The target was an ABM domain-containing protein from Streptomyces, and the sequence used may represent a single domain of it. Its binding site was a mostly helical surface, rich in glutamate and bordered by a short loop. The binder was an antibody Fv, numbered here sequentially along each chain. Nothing was tested in an assay: all structures and effects on binding were computed.

Target sequence: MSQMALCVRFTLRDGAGEEFDELVQEAVAAVLEHEPDTLVYACSEVEGAPNQRVFFELYADRAAFDEHGRQPHVRHFLSESKKYAEKTEIDHLRPYAGKFPSPPA

Starting design: VH: EVQLVQSGAEVKKPGASVKVSCKASGYTFTGFPMHWVRQAPGQGLEWIGGINPLLGTAKYRRKFQGRVTMTADTSTSTVYMELSSLRSEDTAVYYCTRRGFGNPFDLGAYWGQGTLVTVSS VL: DVQVTQSPSSLSASVGDRVTITCRSSQSSDPELANLRLSWYLHKPGKAPQLLIYGASNRASGVPDRFSGSGSGTDFTLTISSLQPEDFATYYCLQRGDSSYTFGQGTKVEIK

Predicted starting complex, target first:
Amino acid sequence: MSQMALCVRFTLRDGAGEEFDELVQEAVAAVLEHEPDTLVYACSEVEGAPNQRVFFELYADRAAFDEHGRQPHVRHFLSESKKYAEKTEIDHLRPYAGKFPSPPA
Amino acid sequence: EVQLVQSGAEVKKPGASVKVSCKASGYTFTGFPMHWVRQAPGQGLEWIGGINPLLGTAKYRRKFQGRVTMTADTSTSTVYMELSSLRSEDTAVYYCTRRGFGNPFDLGAYWGQGTLVTVSS
Amino acid sequence: DVQVTQSPSSLSASVGDRVTITCRSSQSSDPELANLRLSWYLHKPGKAPQLLIYGASNRASGVPDRFSGSGSGTDFTLTISSLQPEDFATYYCLQRGDSSYTFGQGTKVEIK
């Protein structure tokens, strides 16, 4: 089974970044606790674009990605974040090379 | 069950510092910011600041900038608020508070019991 | 800084009265975001504050339906349709701003 990745770009409503980031905080805490097969869930601000957020997501395989999508905390985040995001753009990625953190913290 | 338990009452002299703790239980500590709110005698509620324990970053109301420091200890699920250069006007009950799940708009669905800080000569 | 002004600062009322408290915010450009950022709290001496209304008009869990919030943009109202003995308290609106939170000065509701 090959790994799957996503690059998700959120364009936020003007002034909505802090509320969006608090929803992200909730979601990340739940991903850390409940999703061992979500290998990377990295949420970033974009330098020079204060109304954008970019998530890089890496899943062990398709099953891990599908399980992520079924999690209540993921469904909740997607539903609530629509209040703060004007646009969401998703690139579905097939990793072909990389370097990742080896040991867990 | 979410619980926020604060340290006990303090009596301080002007110019001193006070450090109030807030121990959280019943939820994933790093999933929510923790805020501090105070009420001086005869006055309304006043937001002091908040800390994001996931990132360790804090934001403070401008009037407290330079006098307040908030820290989080994830190993004990405890937030600290330290207020320095105390004045008699800082006499108040200090509360820690956490917002509700999925409600980034509110400040406090859950509140600590309050800590009385008295500043007197 | 967002400025928040409540009115009145106090009032006297009887059980069964309809009570209206207003909150004016100096919110800037996005009225929908301003509405999402407005909440109401109840506070009694010796007790922690209690969330009543979030997002201007949504009752928090366990809050009786006699409490309602309305308004938009810069002008918001808390209404208690039929005041009960347990409703004598001080009420605060709270406006979330950018990296800040501002309480109104409070409205004390006293028994007549």

On the target, the loop ran from Arg13 to Ala16 and led into a helical stretch bearing Glu18, Glu19, Glu22, Leu23, Gln25, Glu26, Ala29 and Glu33. His76 and Tyr84 joined the site from further along the chain. In the starting model, the heavy chain covered most of the helical surface, while the light chain met the loop and the nearest glutamates. Each variant was made from, and compared with, the best design so far, called the reference.

## Light D98E

The light D98E variant was predicted to bind about as well as the starting design, which remained the reference. In CDR-L3, the aspartate had only grazed target Gly15 and Glu18. The longer glutamate kept the charge and made similarly marginal contact with Glu18.

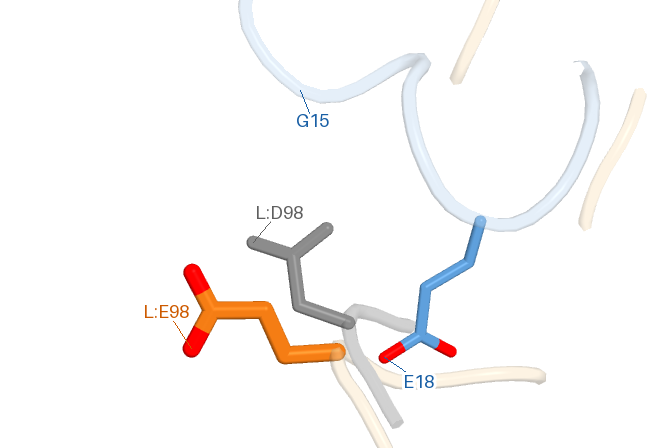
Light D98E beside target Gly15 and Glu18, with the old side chain in gray, the new one in orange and target residues in blue. Throughout, dashed lines are the polar contacts of just the one model drawn; the text goes by what most predictions agree on, which may be fewer bonds.

## Light L33S

The predicted effect of light L33S on binding was strongly negative. This CDR-L1 leucine had rested against target Gly15, whereas the serine variant could not be placed reliably. Glycine leaves the backbone open to close packing, and a small polar side chain probably covered it poorly.

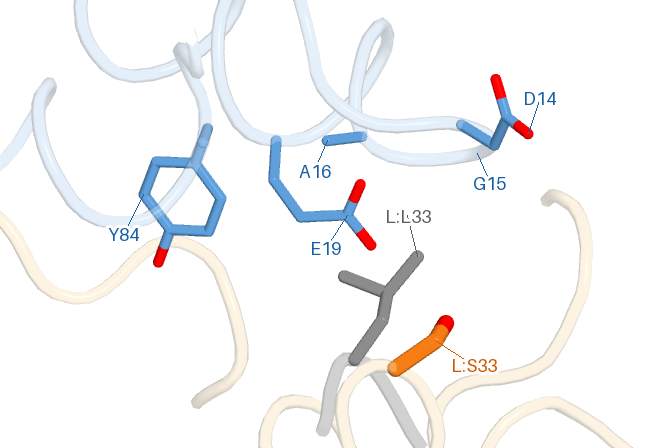
Light L33S with target Asp14, Gly15, Ala16, Glu19 and Tyr84.

## Light D98T

With light D98T, the binder's modelled hold on the target was essentially unchanged, and the edit was not kept. Threonine merely brushed target Glu18. Since removing the charge mattered as little as lengthening the side chain, the position appeared to be peripheral.

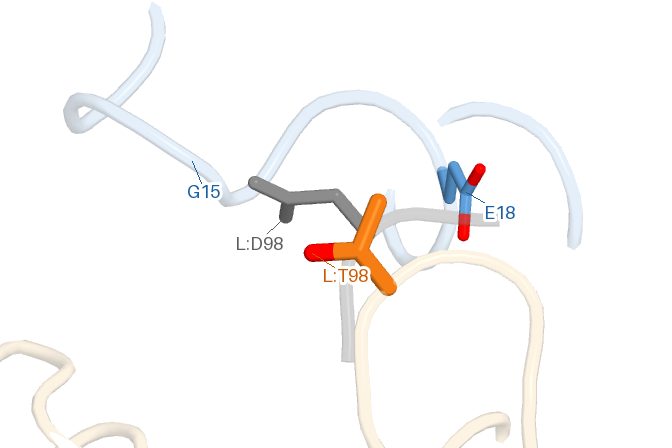
Light D98T with target Gly15 and Glu18.

## Heavy N52V

Heavy N52V was predicted to give a looser binder than the reference. The CDR-H2 asparagine had formed a hydrogen bond with target Gln25, which a valine side chain cannot do. That loss was a plausible cause, although the variant's binding geometry remained uncertain.

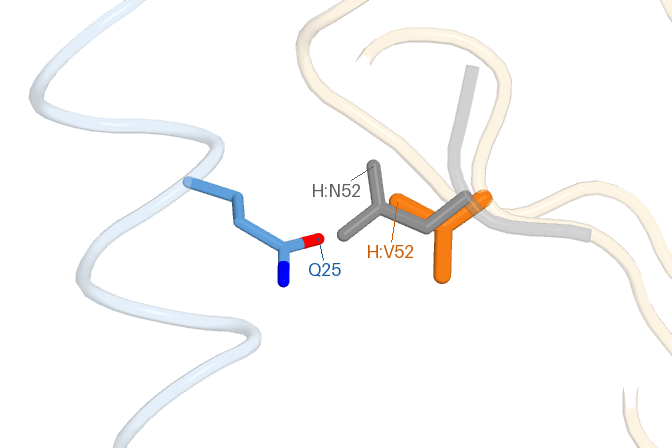
Heavy N52V with target Gln25.

## Light E32D

The light E32D variant was expected to bind about as well as the reference and did not replace it. The CDR-L1 glutamate had lain against target Arg13 and formed a salt bridge with it, while the shorter aspartate scarcely reached the arginine. This suggested that the ion pair contributed little overall.

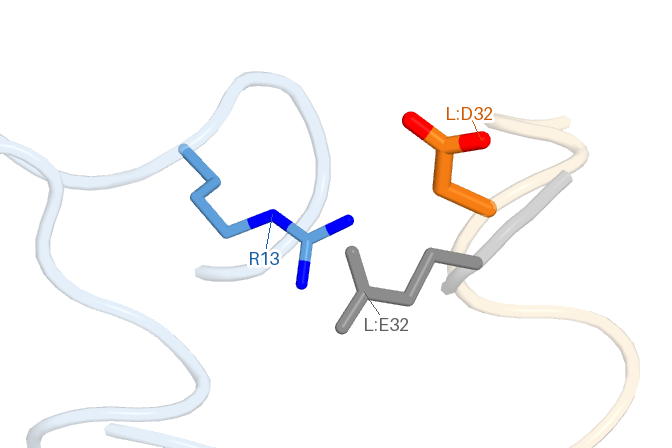
Light E32D with target Arg13.

## Heavy F101Y

The computed effect of heavy F101Y on binding was positive, and the variant became the reference. In CDR-H3, tyrosine lay against target Glu26 and His76 just as phenylalanine had, so the contacts did not explain the gain. A ring bearing a hydroxyl may simply have suited these polar neighbours better.

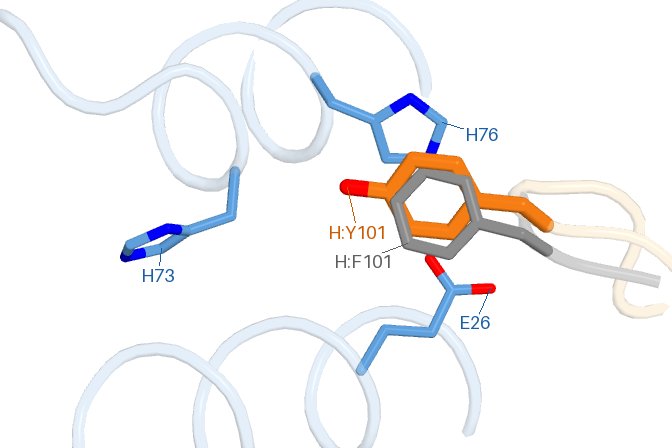
Heavy F101Y with target Glu26, His73 and His76.

## Heavy G102S and light L33Y

With heavy G102S and light L33Y, the predicted hold loosened greatly. Heavy Gly102 in CDR-H3 had hydrogen-bonded to target Glu26 through its backbone, and light Leu33 had covered target Gly15. No dependable structure emerged for the variant. Serine may have disturbed a turn suited to glycine, or tyrosine may have fitted poorly against the target loop, but the two effects could not be separated.

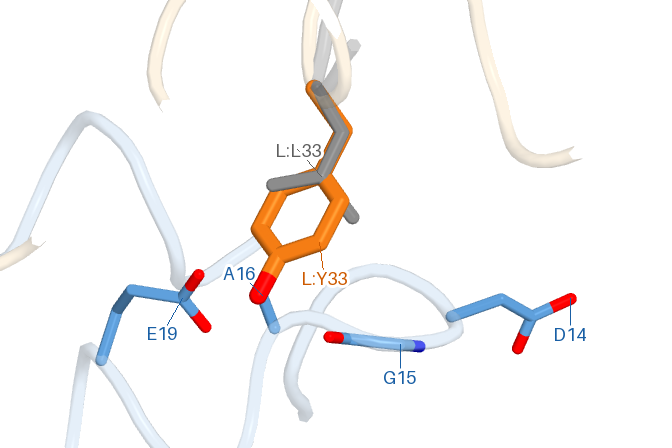
Light L33Y, laid onto the earlier design's pose, with target Asp14, Gly15, Ala16 and Glu19.

## Heavy G31N and P104R

Heavy G31N and P104R together gave a binder predicted to be far looser than the reference. Heavy Gly31 in CDR-H1 had shared a main-chain hydrogen bond with target Glu26, and heavy Pro104 in CDR-H3 had nestled against target Glu19, Glu22 and Leu23. The variant's placement was uncertain. Although arginine might seem suited to this acidic patch, glycine's flexibility or proline's compact shape perhaps mattered more than added charge.

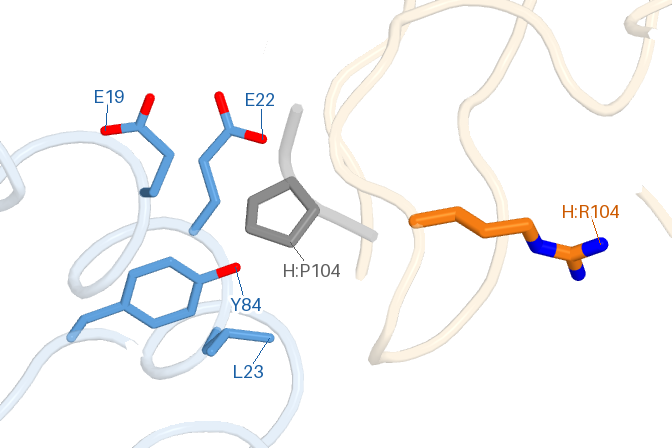
Heavy P104R, laid onto the earlier design's pose, with target Glu19, Glu22, Leu23 and Tyr84.

## Light E32I and L38F

The variant carrying light E32I and L38F was predicted to bind worse. Isoleucine gave up the salt bridge to target Arg13 without finding another lasting contact, and light position 38, also in CDR-L1, did not consistently engage the target with either residue. Because light E32D had lost the same bridge harmlessly, the cost may have come from how the branched isoleucine or bulky phenylalanine affected the binder's loop.

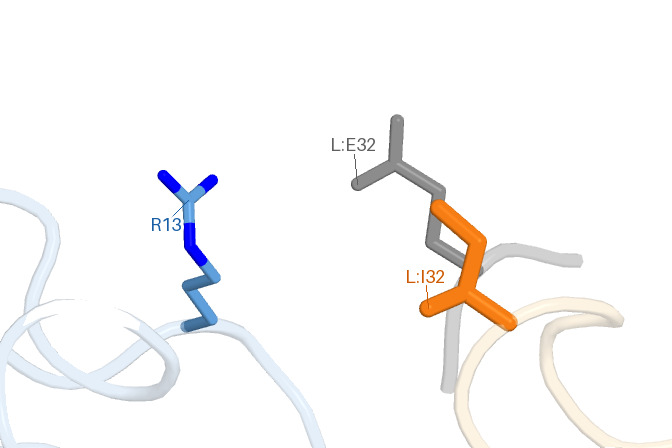
Light E32I with target Arg13.

## Heavy N52L

The modelled effect of heavy N52L on binding was strongly negative. Leucine leaned against target Gln25 but lacked the asparagine's hydrogen bond. Heavy Leu54 also lost its packing against that glutamine, as did heavy Arg99 against target Glu26. Together with the valine result, this suggested that the small amide both satisfied Gln25 and let neighbouring residues seat properly.

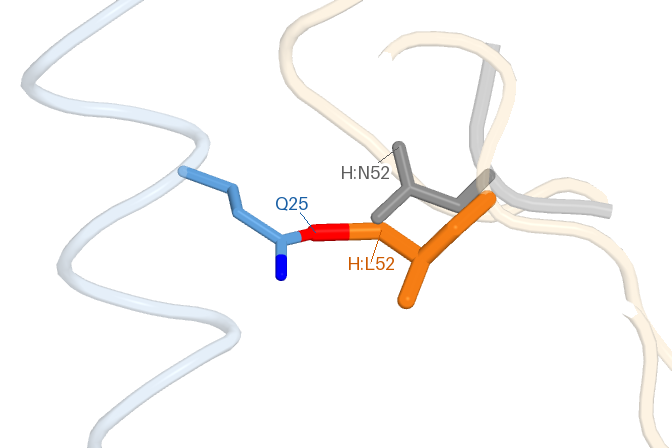
Heavy N52L with target Gln25.

## Heavy T28W and Y101Q

With heavy T28W and Y101Q, the computed hold weakened sharply. Heavy Thr28 in CDR-H1 had touched target Ala29 and hydrogen-bonded to target Glu33, while heavy Tyr101 had covered target Glu26 and His76. The variant could not be positioned with confidence. Either exchanging a small hydroxyl-bearing residue for a large indole or removing the CDR-H3 ring could have been responsible.

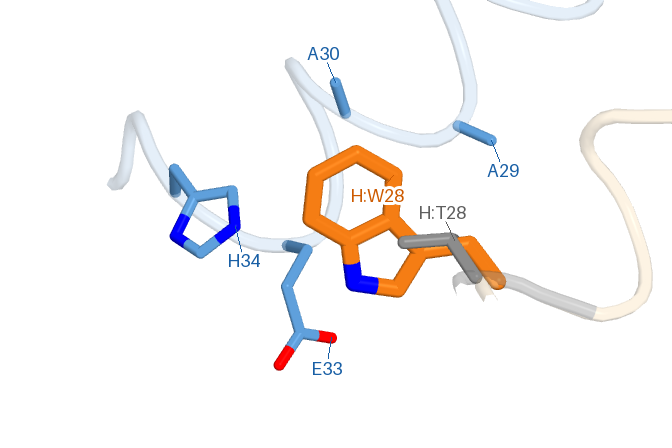
Heavy T28W with target Ala29, Ala30, Glu33 and His34.

## Light D30P and E32F

Light D30P with E32F was predicted to bind far more tightly than the reference, and both edits were carried forward. Each of the original CDR-L1 acids had formed a salt bridge with target Arg13. Light Pro30 now only skimmed target Asp14, while light Phe32 packed against target Arg13 and Ala16.

The gain came despite costs elsewhere: heavy Lys59 lost its salt bridge to target Glu18, light Arg37 lost its hydrogen bond to the target Gly15 backbone, and light Asp98 came near the like charge of target Glu18. An aromatic ring can lie along arginine without the cost of desolvating a carboxylate, and proline may have stiffened the loop, but neither edit was tried alone.

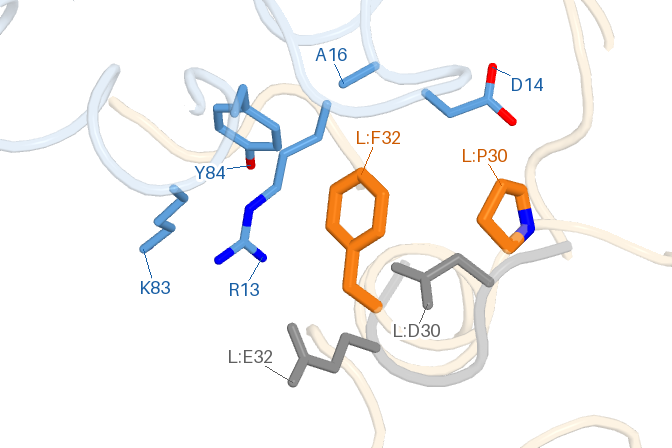
Light E32F and D30P with target Arg13, Asp14, Ala16, Lys83 and Tyr84.

## Heavy F105K and light F32A

The variant with heavy F105K and light F32A was predicted to bind worse than the new reference. In CDR-H3, phenylalanine's packing against target Tyr84 gave way to lysine contacts with target Glu18 and Glu19, including a salt bridge to the former, and a backbone hydrogen bond to target Glu22. Light Ala32 hardly reached target Arg13.

Heavy Lys59 and light Arg37 recovered their lost bonds and light Leu33 met target Ala16, although light Arg96 lost its bridge to target Glu19. The added contacts apparently failed to compensate for removing one or both aromatic rings.

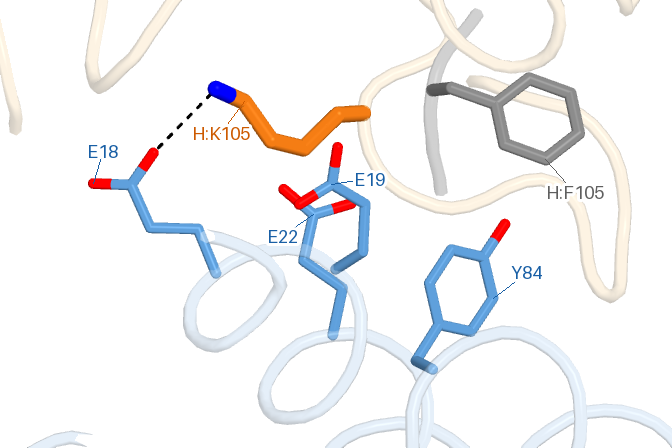
Heavy F105K with target Glu18, Glu19, Glu22 and Tyr84.

## Heavy F32Y and light S99R

The predicted effect of heavy F32Y with light S99R was negative. In CDR-H1, tyrosine preserved the backbone hydrogen bond to target Gln25 and the packing against target Glu26. In CDR-L3, serine had hydrogen-bonded to target Glu18 through both backbone and side chain, whereas arginine only grazed it.

Light Arg96 also lost its bridge to Glu18, and heavy Gly31 its bond to Glu26, although heavy Lys59 regained its bridge and light Asp98 no longer lay close to that like charge. These changes pointed toward the serine replacement without isolating it.

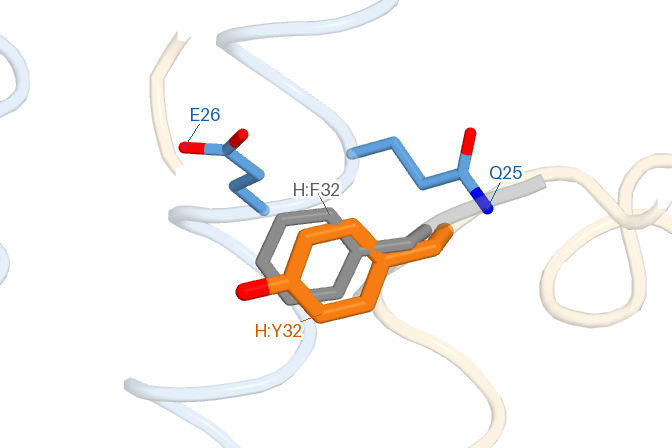
Heavy F32Y with target Gln25 and Glu26.

## Light D98E in a new background

With light D98E made on the current reference, the predicted hold stayed about the same, and the edit was not adopted. Glutamate eased the close approach to target Glu18, and light Arg37 regained its bond to the target Gly15 backbone. The apparent repulsion had therefore probably cost little.

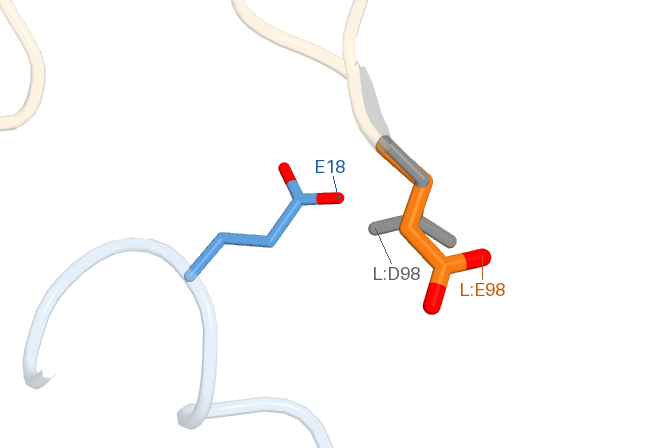
Light D98E with target Glu18.

## Heavy P104L and light D98E

Heavy P104L with light D98E was expected to bind more loosely than the reference. Leucine retained proline's contacts with target Glu19, Leu23 and Tyr84 but not Glu22, and light Glu98 sat near the like charge of target Glu18. Heavy Lys59 and light Arg37 recovered their bonds, while heavy Gly31 lost its bond to target Glu26. As light D98E alone had been neutral, the likelier cause was the loss of proline's fit or rigidity.

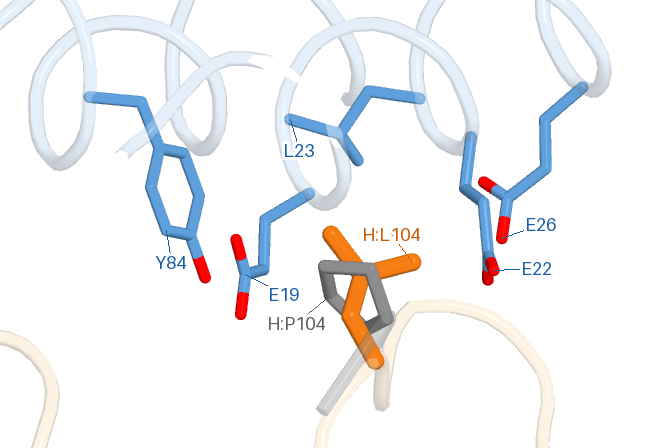
Heavy P104L with target Glu19, Glu22, Leu23, Glu26 and Tyr84.

## Light R96Q

The light R96Q variant was predicted to bind far worse. This CDR-L3 arginine had formed salt bridges with target Glu18, Glu19 and Glu22, whereas the shorter, neutral glutamine made only glancing contact with Glu18 and Glu19. The acidic cluster appeared to need a long, positively charged side chain at this position.

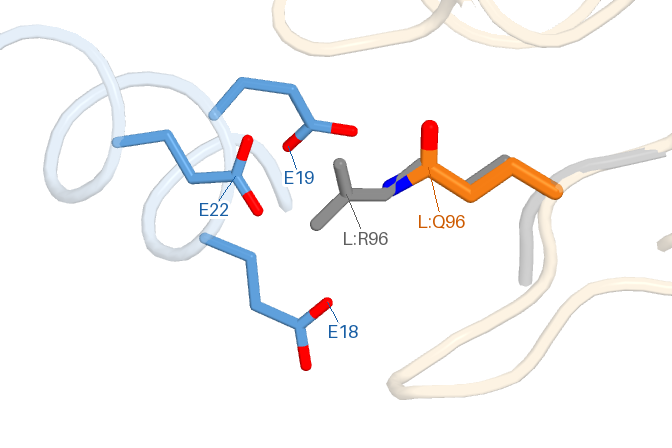
Light R96Q with target Glu18, Glu19 and Glu22.

## The resulting design

The best design carried heavy F101Y with light D30P and E32F. It was predicted to bind far better than the starting design, and its interface was modelled with confidence.

Final design: VH: EVQLVQSGAEVKKPGASVKVSCKASGYTFTGFPMHWVRQAPGQGLEWIGGINPLLGTAKYRRKFQGRVTMTADTSTSTVYMELSSLRSEDTAVYYCTRRGYGNPFDLGAYWGQGTLVTVSS VL: DVQVTQSPSSLSASVGDRVTITCRSSQSSPPFLANLRLSWYLHKPGKAPQLLIYGASNRASGVPDRFSGSGSGTDFTLTISSLQPEDFATYYCLQRGDSSYTFGQGTKVEIK

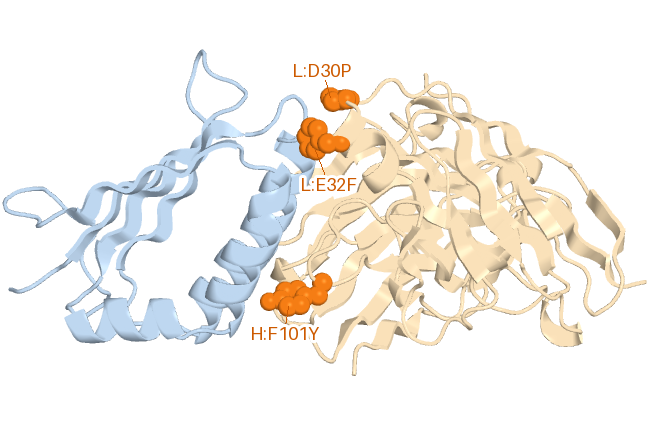
The whole final complex, with the target in pale blue, the binder in pale orange and side chains that differ from the start as orange spheres.

## What the predictions favored

Along the target's helical surface, the predictions favored precisely placed polar partners, most clearly light Arg96 facing Glu18, Glu19 and Glu22, and heavy Asn52 facing Gln25. They preferred tyrosine to phenylalanine at heavy position 101, against target Glu26 and His76, and compact proline at heavy position 104. At the target loop, they favored light Leu33 over Gly15, and the combination of light Pro30 and Phe32 in place of acids paired with Arg13.

Paired edits gave less certain support for keeping small residues at heavy Thr28, Gly31 and Gly102, a hydroxyl at light Ser99, and an aromatic ring at heavy Phe105. Light position 98 tolerated aspartate, glutamate or threonine.

The predictions argued against neutralizing light Arg96, making heavy position 52 aliphatic, or making light position 33 small and polar. Nor did they reward adding positive charge simply because the site was acidic: every variant that introduced lysine or arginine, always alongside another edit, was predicted to bind more weakly.